Interviewer: How does a binder cover exposed hydrophobic side chains on a sheet while also satisfying the charges around them? That is the problem at this site on a bacterial MoaD/ThiS family protein.

The target sequence: MPEPQAAPTIAVRLTLFADLRRFESKGSNGPRTFAMSPGATVADLVAEAGVSPTEDVTVGLNGERATLDTALSEGDDVVLFSQMEGG

The starting minibinder, 92 residues long: SSREVERKVRELEGLDREFYRYSNVILDLFERFGKGVYSLAMIRLIKLAAESERAFFRRRAESEDNRKAAEVATKILEKASEIERLLEKAEQ

Here is the predicted structure of the unmutated complex.
């Protein structure tokens, strides 16, 4: 009975806060939806969104803290905050 | 006590509503993830958002609105920290 299906993607949302919004597409000001491969991590999503890997970010996933290594699932809602320290 | 937490949550709700005129991100977080409840996880996320928003508006403090926004974000951070400490003690 089990049969393979076409290779799926998962849909995830990403919202950037504060100065991270400088990585947004022009005119965008809300969650962006990304199609990711199954098994993608938050780090993969961050890179896909064009956020510099040198940014020191804090991750929220579905209302809880997460890390860049966290695997994504269909319908995940990711938020990123920037560390805004001087120097 | 539960009564003290509820009172502080009402104060936080008022601050979040005041902040909405400058930025919707904190109320949007609560609406998306809070399900009507200020859980410990939600409070910790609100703290992170408030720190980030305070820094954003402080860097842009040339206008009175931005200075006021930073002040309200500071109050949100302080209130959320108070609630966090109460919720952490309640888990013991």
């Amino acid at each position: 009975m089990p049969e393979p299906q076409a290779a799926p993607t998962i849909a995830v949302r990403l919202t950037l806060f504060a100065d991270l919004r400088r990585f947004e597409s022009k005119g965008s000001n809300g969650p962006r939806t990304f199609a990711m491969s199954p098994g993608a991590t938050v780090a993969d999503l961050v890179a896909e969104a064009g956020v510099s890997p040198t940014e020191d970010v804090t991750v929220g996933l579905n209302g809880e803290r997460a890390t860049l290594d966290t695997a994504l699932s269909e319908g995940d809602d990711v938020v990123l905050f920037s560390q805004m320290e001087g120097g | 006590s539960s009564r003290e937490v509820e009172r502080k949550v009402r104060e936080l709700e008022g601050l979040d509503r005041e902040f909405y005129r400058y930025s919707n991100v904190i109320l949007d977080l609560f609406e998306r993830f809070g399900k009507g409840v200020y859980s410990l996880a939600m409070i910790r996320l609100i703290k992170l958002a408030a720190e980030s928003e305070r820094a954003f508006f402080r860097r842009r403090a040339e206008s009175e609105d931005n200075r006021k926004a930073a002040e309200v974000a500071t109050k949100i951070l302080e209130k959320a920290s108070e609630i966090e400490r109460l919720l952490e003690k309640a888990e013991q």

Designer: The target's strands expose F17, V79 and F81, bordered by charged residues such as D19, R21, R65 and D77. The binder meets them mainly with its second and third helices. Every structure and outcome here is a computer prediction, with nothing measured at the bench. Each variant carries binder mutations and is compared with the parent sequence, the best design so far.

Interviewer: What does L to E at position 48 do?

Designer: Computed binding is about level, so the parent sequence stays. This third-helix residue trades contact with target T58 and F81 for a salt bridge to target R65, and the two may roughly cancel.

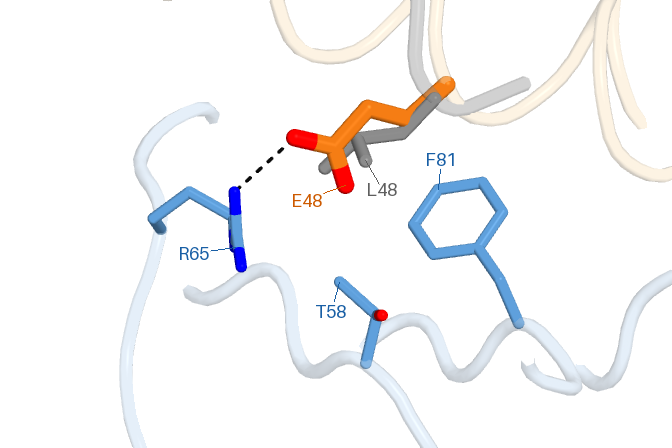
L to E at position 48, with the old side chain gray, the new one orange, and target T58, R65 and F81 blue. The close-ups each come from a single predicted structure, whose polar contacts are dashed; the text counts only contacts that most of the models share.

Interviewer: And A to I at position 49?

Designer: It comes out far ahead in the prediction and becomes the parent sequence. Alanine touches only target F81, whereas isoleucine reaches F17 too, probably filling space between the rings. The binder shifts: its N24 meets target T15 and F17, its A41 meets target E64, and its V25 leaves F17.

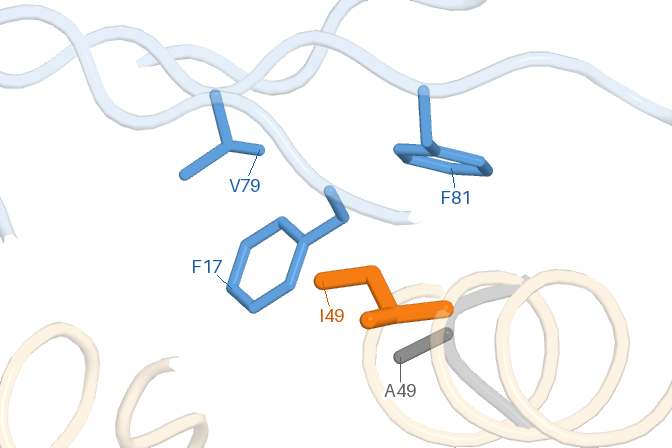
A to I at position 49, with target F17, V79 and F81.

Interviewer: What about L to F at position 48, I to S at 49 and E to T at 51?

Designer: Computed binding goes down sharply. In the parent sequence, L48 lies against target R65 and F81, I49 spans both target rings, and E51 grazes target Q83 and M84. The variant cannot be placed reliably. Losing isoleucine's nonpolar bulk is one plausible cause.

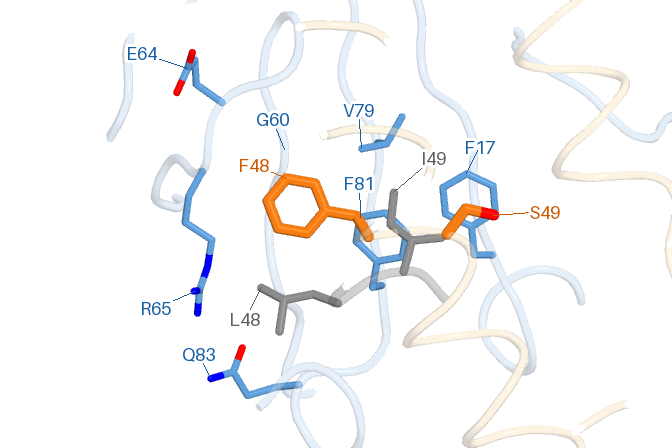
L to F at position 48 and I to S at 49, with target residues including F17, R65 and F81.

Interviewer: Take A to G at position 41, F to L at 56 and R to E at 59.

Designer: These are expected to reduce affinity greatly, and no dependable arrangement emerges. Before the change, A41 touches target E64, F56 covers target A18, D19 and R21, and R59 pairs with D19. Glutamate could repel that aspartate, while glycine could loosen the helix.

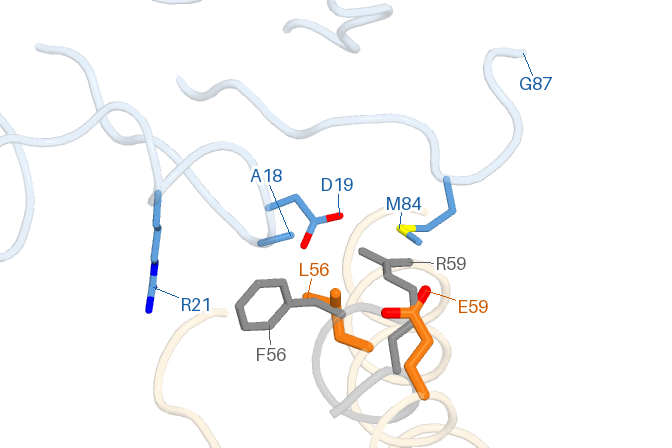
F to L at position 56 and R to E at 59, near target A18, D19 and R21.

Interviewer: How about F to T at position 33 with F to D at 56?

Designer: The variant falls far behind in the prediction, with its placement uncertain. It removes a second-helix ring resting on target N62 and D77, plus the ring over target D19. Both surfaces may need broader cover than small polar groups give.

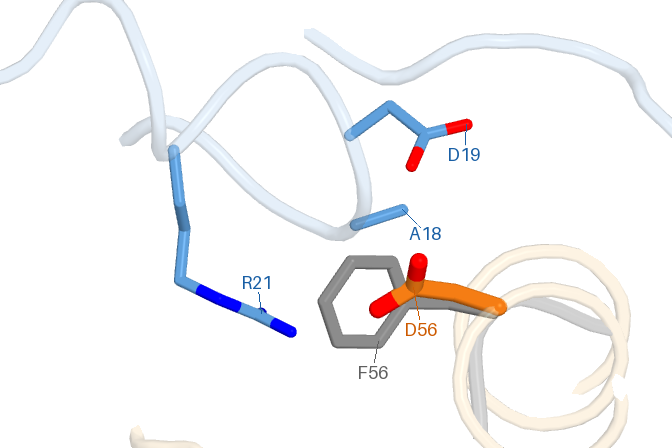
F to D at position 56, overlaid on the earlier pose, with target A18, D19 and R21.

Interviewer: And N to W at position 24, L to H at 48 and I to Y at 49?

Designer: Computed binding drops steeply. The binder's loop residue N24 hydrogen-bonds to target E24 and the L16 backbone, which tryptophan may be unable to match. The other new rings could crowd target F81, but the modelled complex is too uncertain to tell.

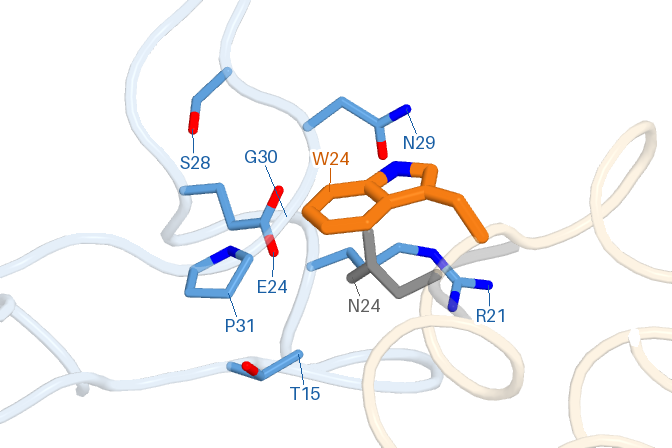
N to W at position 24, overlaid on the earlier pose, near target T15, E24 and N29.

Interviewer: What happens with F to L at position 30 and L to E at 48?

Designer: The pair comes out ahead in the prediction and is carried forward. Position 30 gives up its contact with target G63, while E48 still lies against target R65 and F81 and adds a salt bridge to R65. Binder V25 gains target R21, and binder N24 leaves T15 and F17. Since glutamate alone is neutral in the starting design, the gain may depend on L30 or on having I49 alongside.

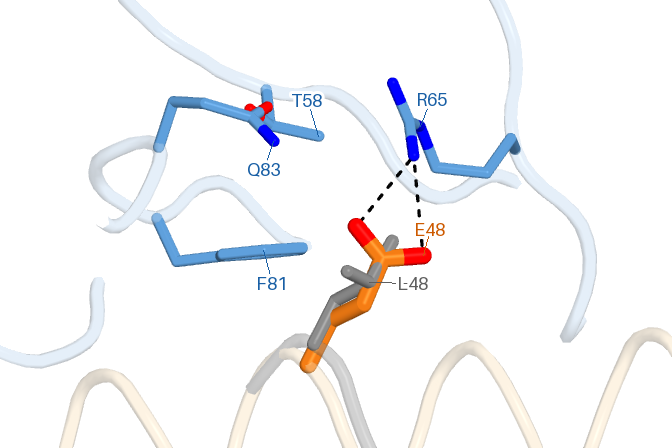
L to E at position 48, with target T58, R65, F81 and Q83.

Interviewer: What of F to Y at position 33?

Designer: It is expected to reduce affinity. Tyrosine keeps the contacts with target N62, G63 and D77 and adds hydrogen bonds to D77, but binder V25 and F56 both lose target R21. The new bonds may not repay the cost of stripping water from the hydroxyl.

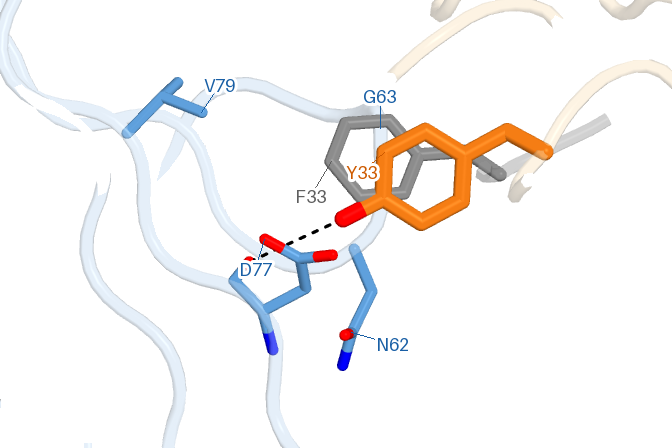
F to Y at position 33, with target N62, G63, D77 and V79.

Interviewer: And F to K at position 33 with E to R at 71?

Designer: Computed binding goes far down. Lysine holds none of the ring's contacts, the binder shifts, and its R32 loses a salt bridge to target D77. Position 71 has no lasting target contact either way, so I suspect the missing ring.

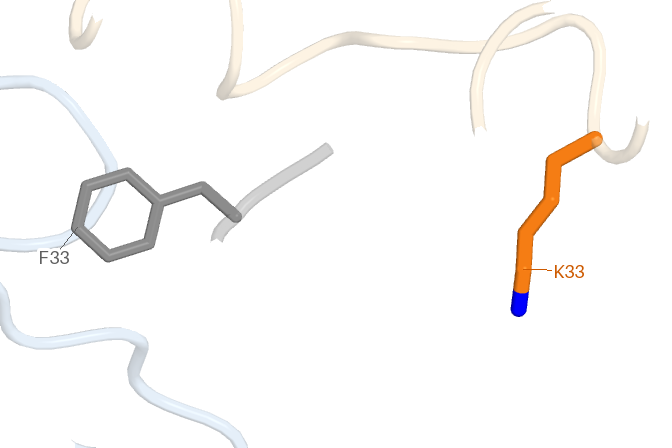
F to K at position 33, with the old binder overlaid on the new pose.

Interviewer: Consider I to F at position 49 and R to K at 59.

Designer: That variant lands far behind in the prediction. F49 still touches both target rings and K59 still pairs with target D19, yet binder V25, A41 and L45 lose target R21, E64 and G60, respectively. Perhaps the larger ring props the surfaces apart, though lysine may contribute.

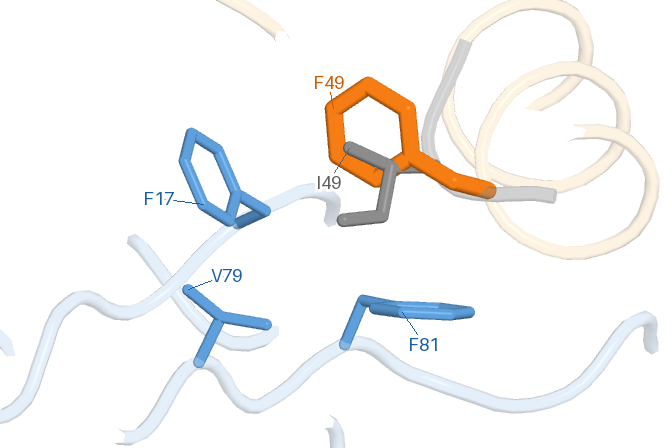
I to F at position 49, with target F17, V79 and F81.

Interviewer: What about L to F at position 27, R to F at 32 and A to Y at 41?

Designer: A large loss of affinity is expected. Positions 27 and 41 keep target F17 and E64. F32 still touches target D77 but lacks arginine's salt bridge to it and hydrogen bond to target T15, which plausibly accounts for part of the loss.

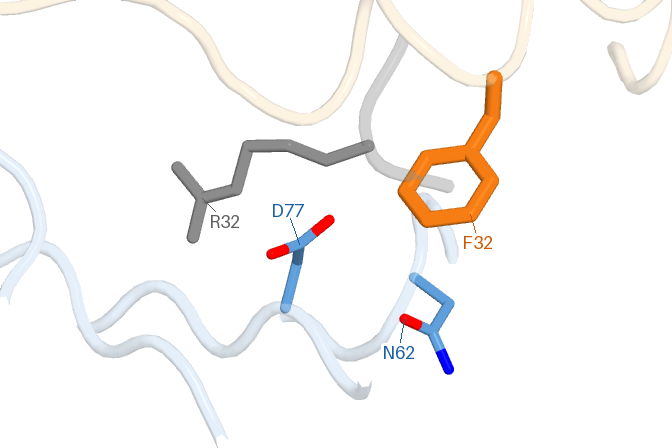
R to F at position 32, the old binder overlaid on the new pose, with target N62 and D77.

Interviewer: And L to Y at position 27, F to L at 33 and L to F at 45?

Designer: Computed binding falls heavily. F45 reaches target V59 and V79 while losing G63, but position 27 lets go of target F17, and position 33 of target N62, G63 and D77. New central contacts apparently cannot offset those losses.

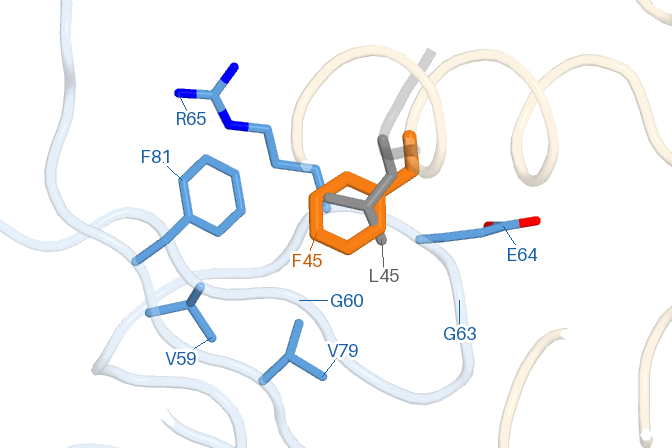
L to F at position 45, with target residues including V59, G60, V79 and F81.

Interviewer: What does L to Q at position 45 do?

Designer: On its own, it puts the variant far behind in the prediction. Leucine lies across target G60, G63, E64, R65 and F81. Glutamine manages only contact with G63 and a hydrogen bond to the E64 backbone. Glycines leave this surface shallow and open, which seems to suit a nonpolar side chain.

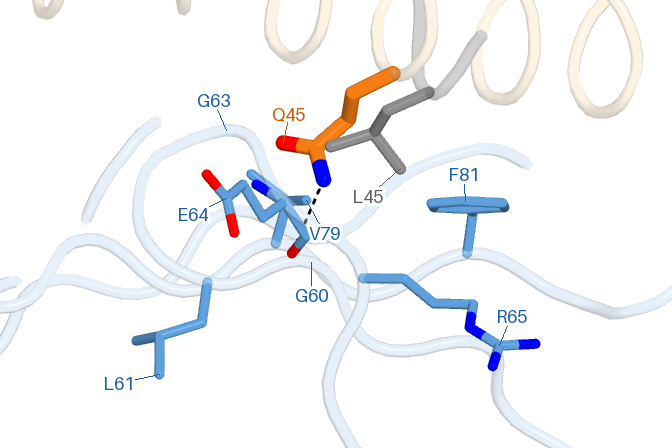
L to Q at position 45, near target G60, G63, E64, R65 and F81.

Interviewer: How about R to I at position 32 with E to L at 48?

Designer: Computed binding goes down. I32 touches target D77 and L48 touches target R65 and F81, but both salt bridges disappear, along with the hydrogen bond to target T15. The rim appears to prefer complementary charges.

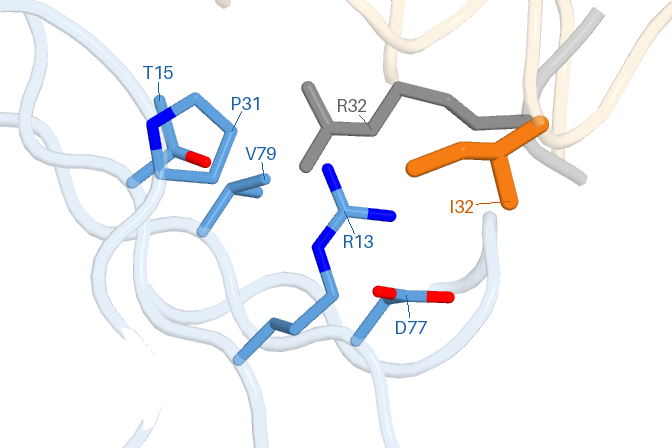
R to I at position 32, near target R13, T15 and D77.

Interviewer: Take I to R at position 26, K to E at 89 and E to S at 91.

Designer: Together they are expected to enhance affinity, and all join the parent sequence. Loop position 26 only brushes target F17 before and after, and the fourth-helix pair makes no persistent contact. Binder E48 gains a hydrogen bond to target Q83 but fits less closely against R65, and binder F56 leaves target R21. These contacts do not clearly explain the gain.

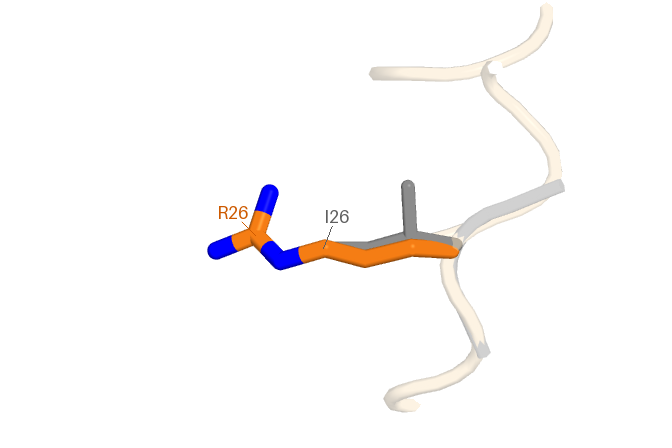
I to R at position 26, with no target residue near enough to draw.

Interviewer: And N to G at position 24?

Designer: The prediction is essentially unchanged, so the parent sequence keeps asparagine. Either residue merely skims target N29, which may be why it matters little here, although binder E48 loses its bond to target Q83.

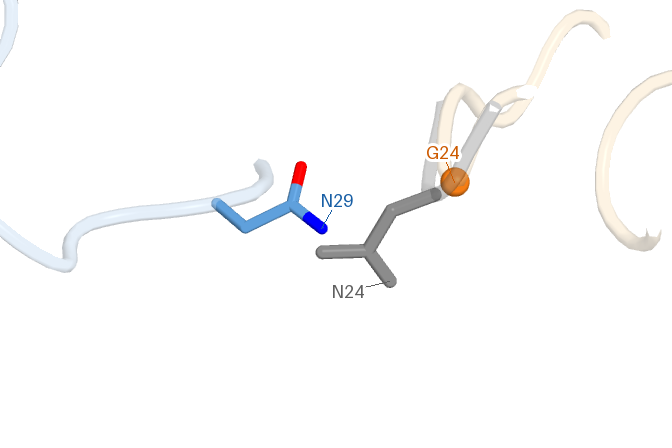
N to G at position 24, with target N29.

Interviewer: What about V to S at position 25 and R to E at 32?

Designer: This variant comes out behind in the prediction. Position 25 swaps contact with target F17 for a hydrogen bond to target R21. E32 holds neither target T15 nor D77, and neighbouring binder F33 loses its contacts too. Repulsion from D77 could be lifting that edge.

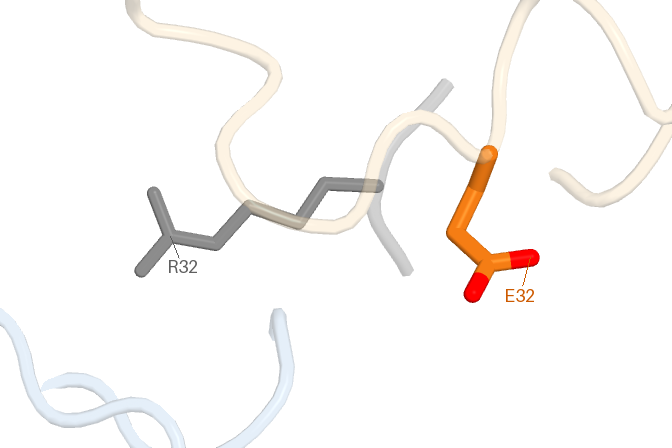
R to E at position 32, with the old binder overlaid on the new pose.

Interviewer: And F to W at position 56 with F to P at 57?

Designer: Computed binding goes down a long way. W56 keeps target A18 and D19, but position 57 loses its faint touch on target R21, and binder R60 loses its salt bridge to D19. Proline may distort the end of the helix, though its effect is not isolated.

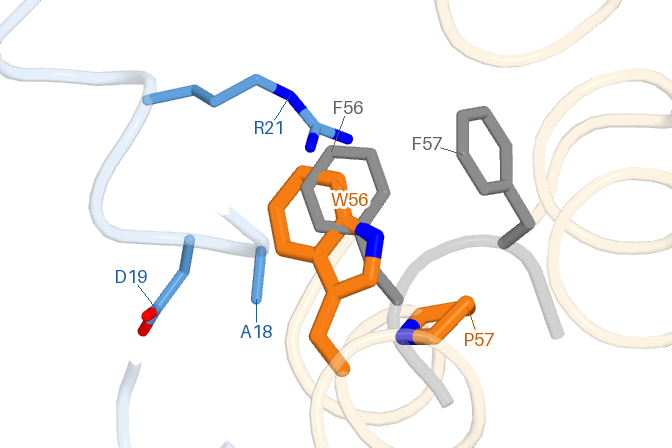
F to W at position 56 and F to P at 57, with target A18, D19 and R21.

Interviewer: What happens with L to M at position 29, E to V at 53 and F to W at 56?

Designer: They are expected to reduce affinity substantially. M29 keeps target F17, and W56 adds a hydrogen bond to target D19. V53 also keeps F17, but loses glutamate's salt bridge to target R21 and its hydrogen bond to the target A18 backbone. That is a likely cost, although tryptophan may share the blame.

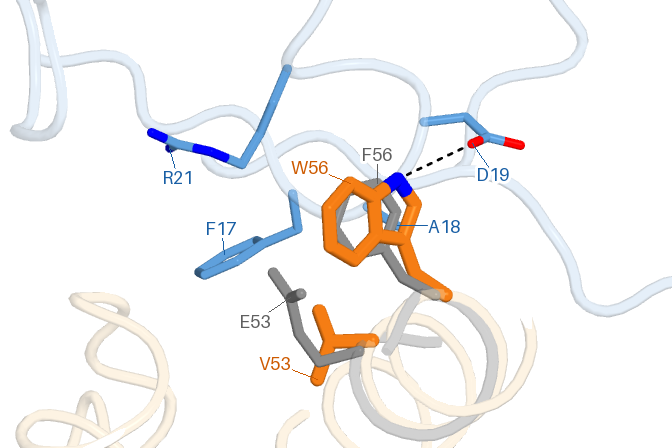
E to V at position 53 and F to W at 56, with target F17, A18, D19 and R21.

Interviewer: Which design is best overall?

Designer: The one carrying R26, L30, E48, I49, E89 and S91. It comes out far ahead of the start in the prediction, with a confidently modelled interface.

Its sequence: SSREVERKVRELEGLDREFYRYSNVRLDLLERFGKGVYSLAMIRLIKEIAESERAFFRRRAESEDNRKAAEVATKILEKASEIERLLEEASQ

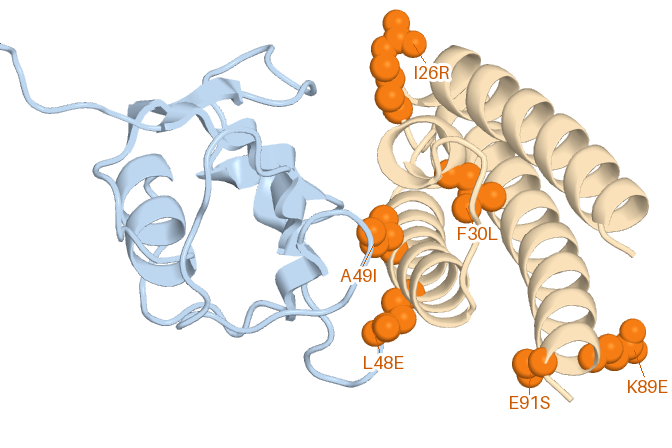
The final complex, with the target pale blue, the binder pale orange, and side chains that differ from the start as orange spheres.

Interviewer: So what does this target want from a binder?

Designer: The predictions favor a fitted nonpolar centre. Binder I49 spans target F17 and F81, L45 covers the patch around target G60, and F33 rests on target N62, G63 and D77. Single mutations support each of these choices. Binder V25, L27 and L29 add cover over target F17, and F56 over target A18 and D19.

Around that centre, they favor matched charges: binder R32 with target D77, E48 with target R65, E53 with target R21, and R59 and R60 with target D19. This evidence is softer, resting on contacts and combined mutations.

They argue against glutamine at 45 and tyrosine at 33, even though both add hydrogen bonds. More tentatively, avoid serine or an aromatic ring at 49, small replacements for F33 and F56, proline at 57, and removing or reversing the charges at 32, 53 and 59.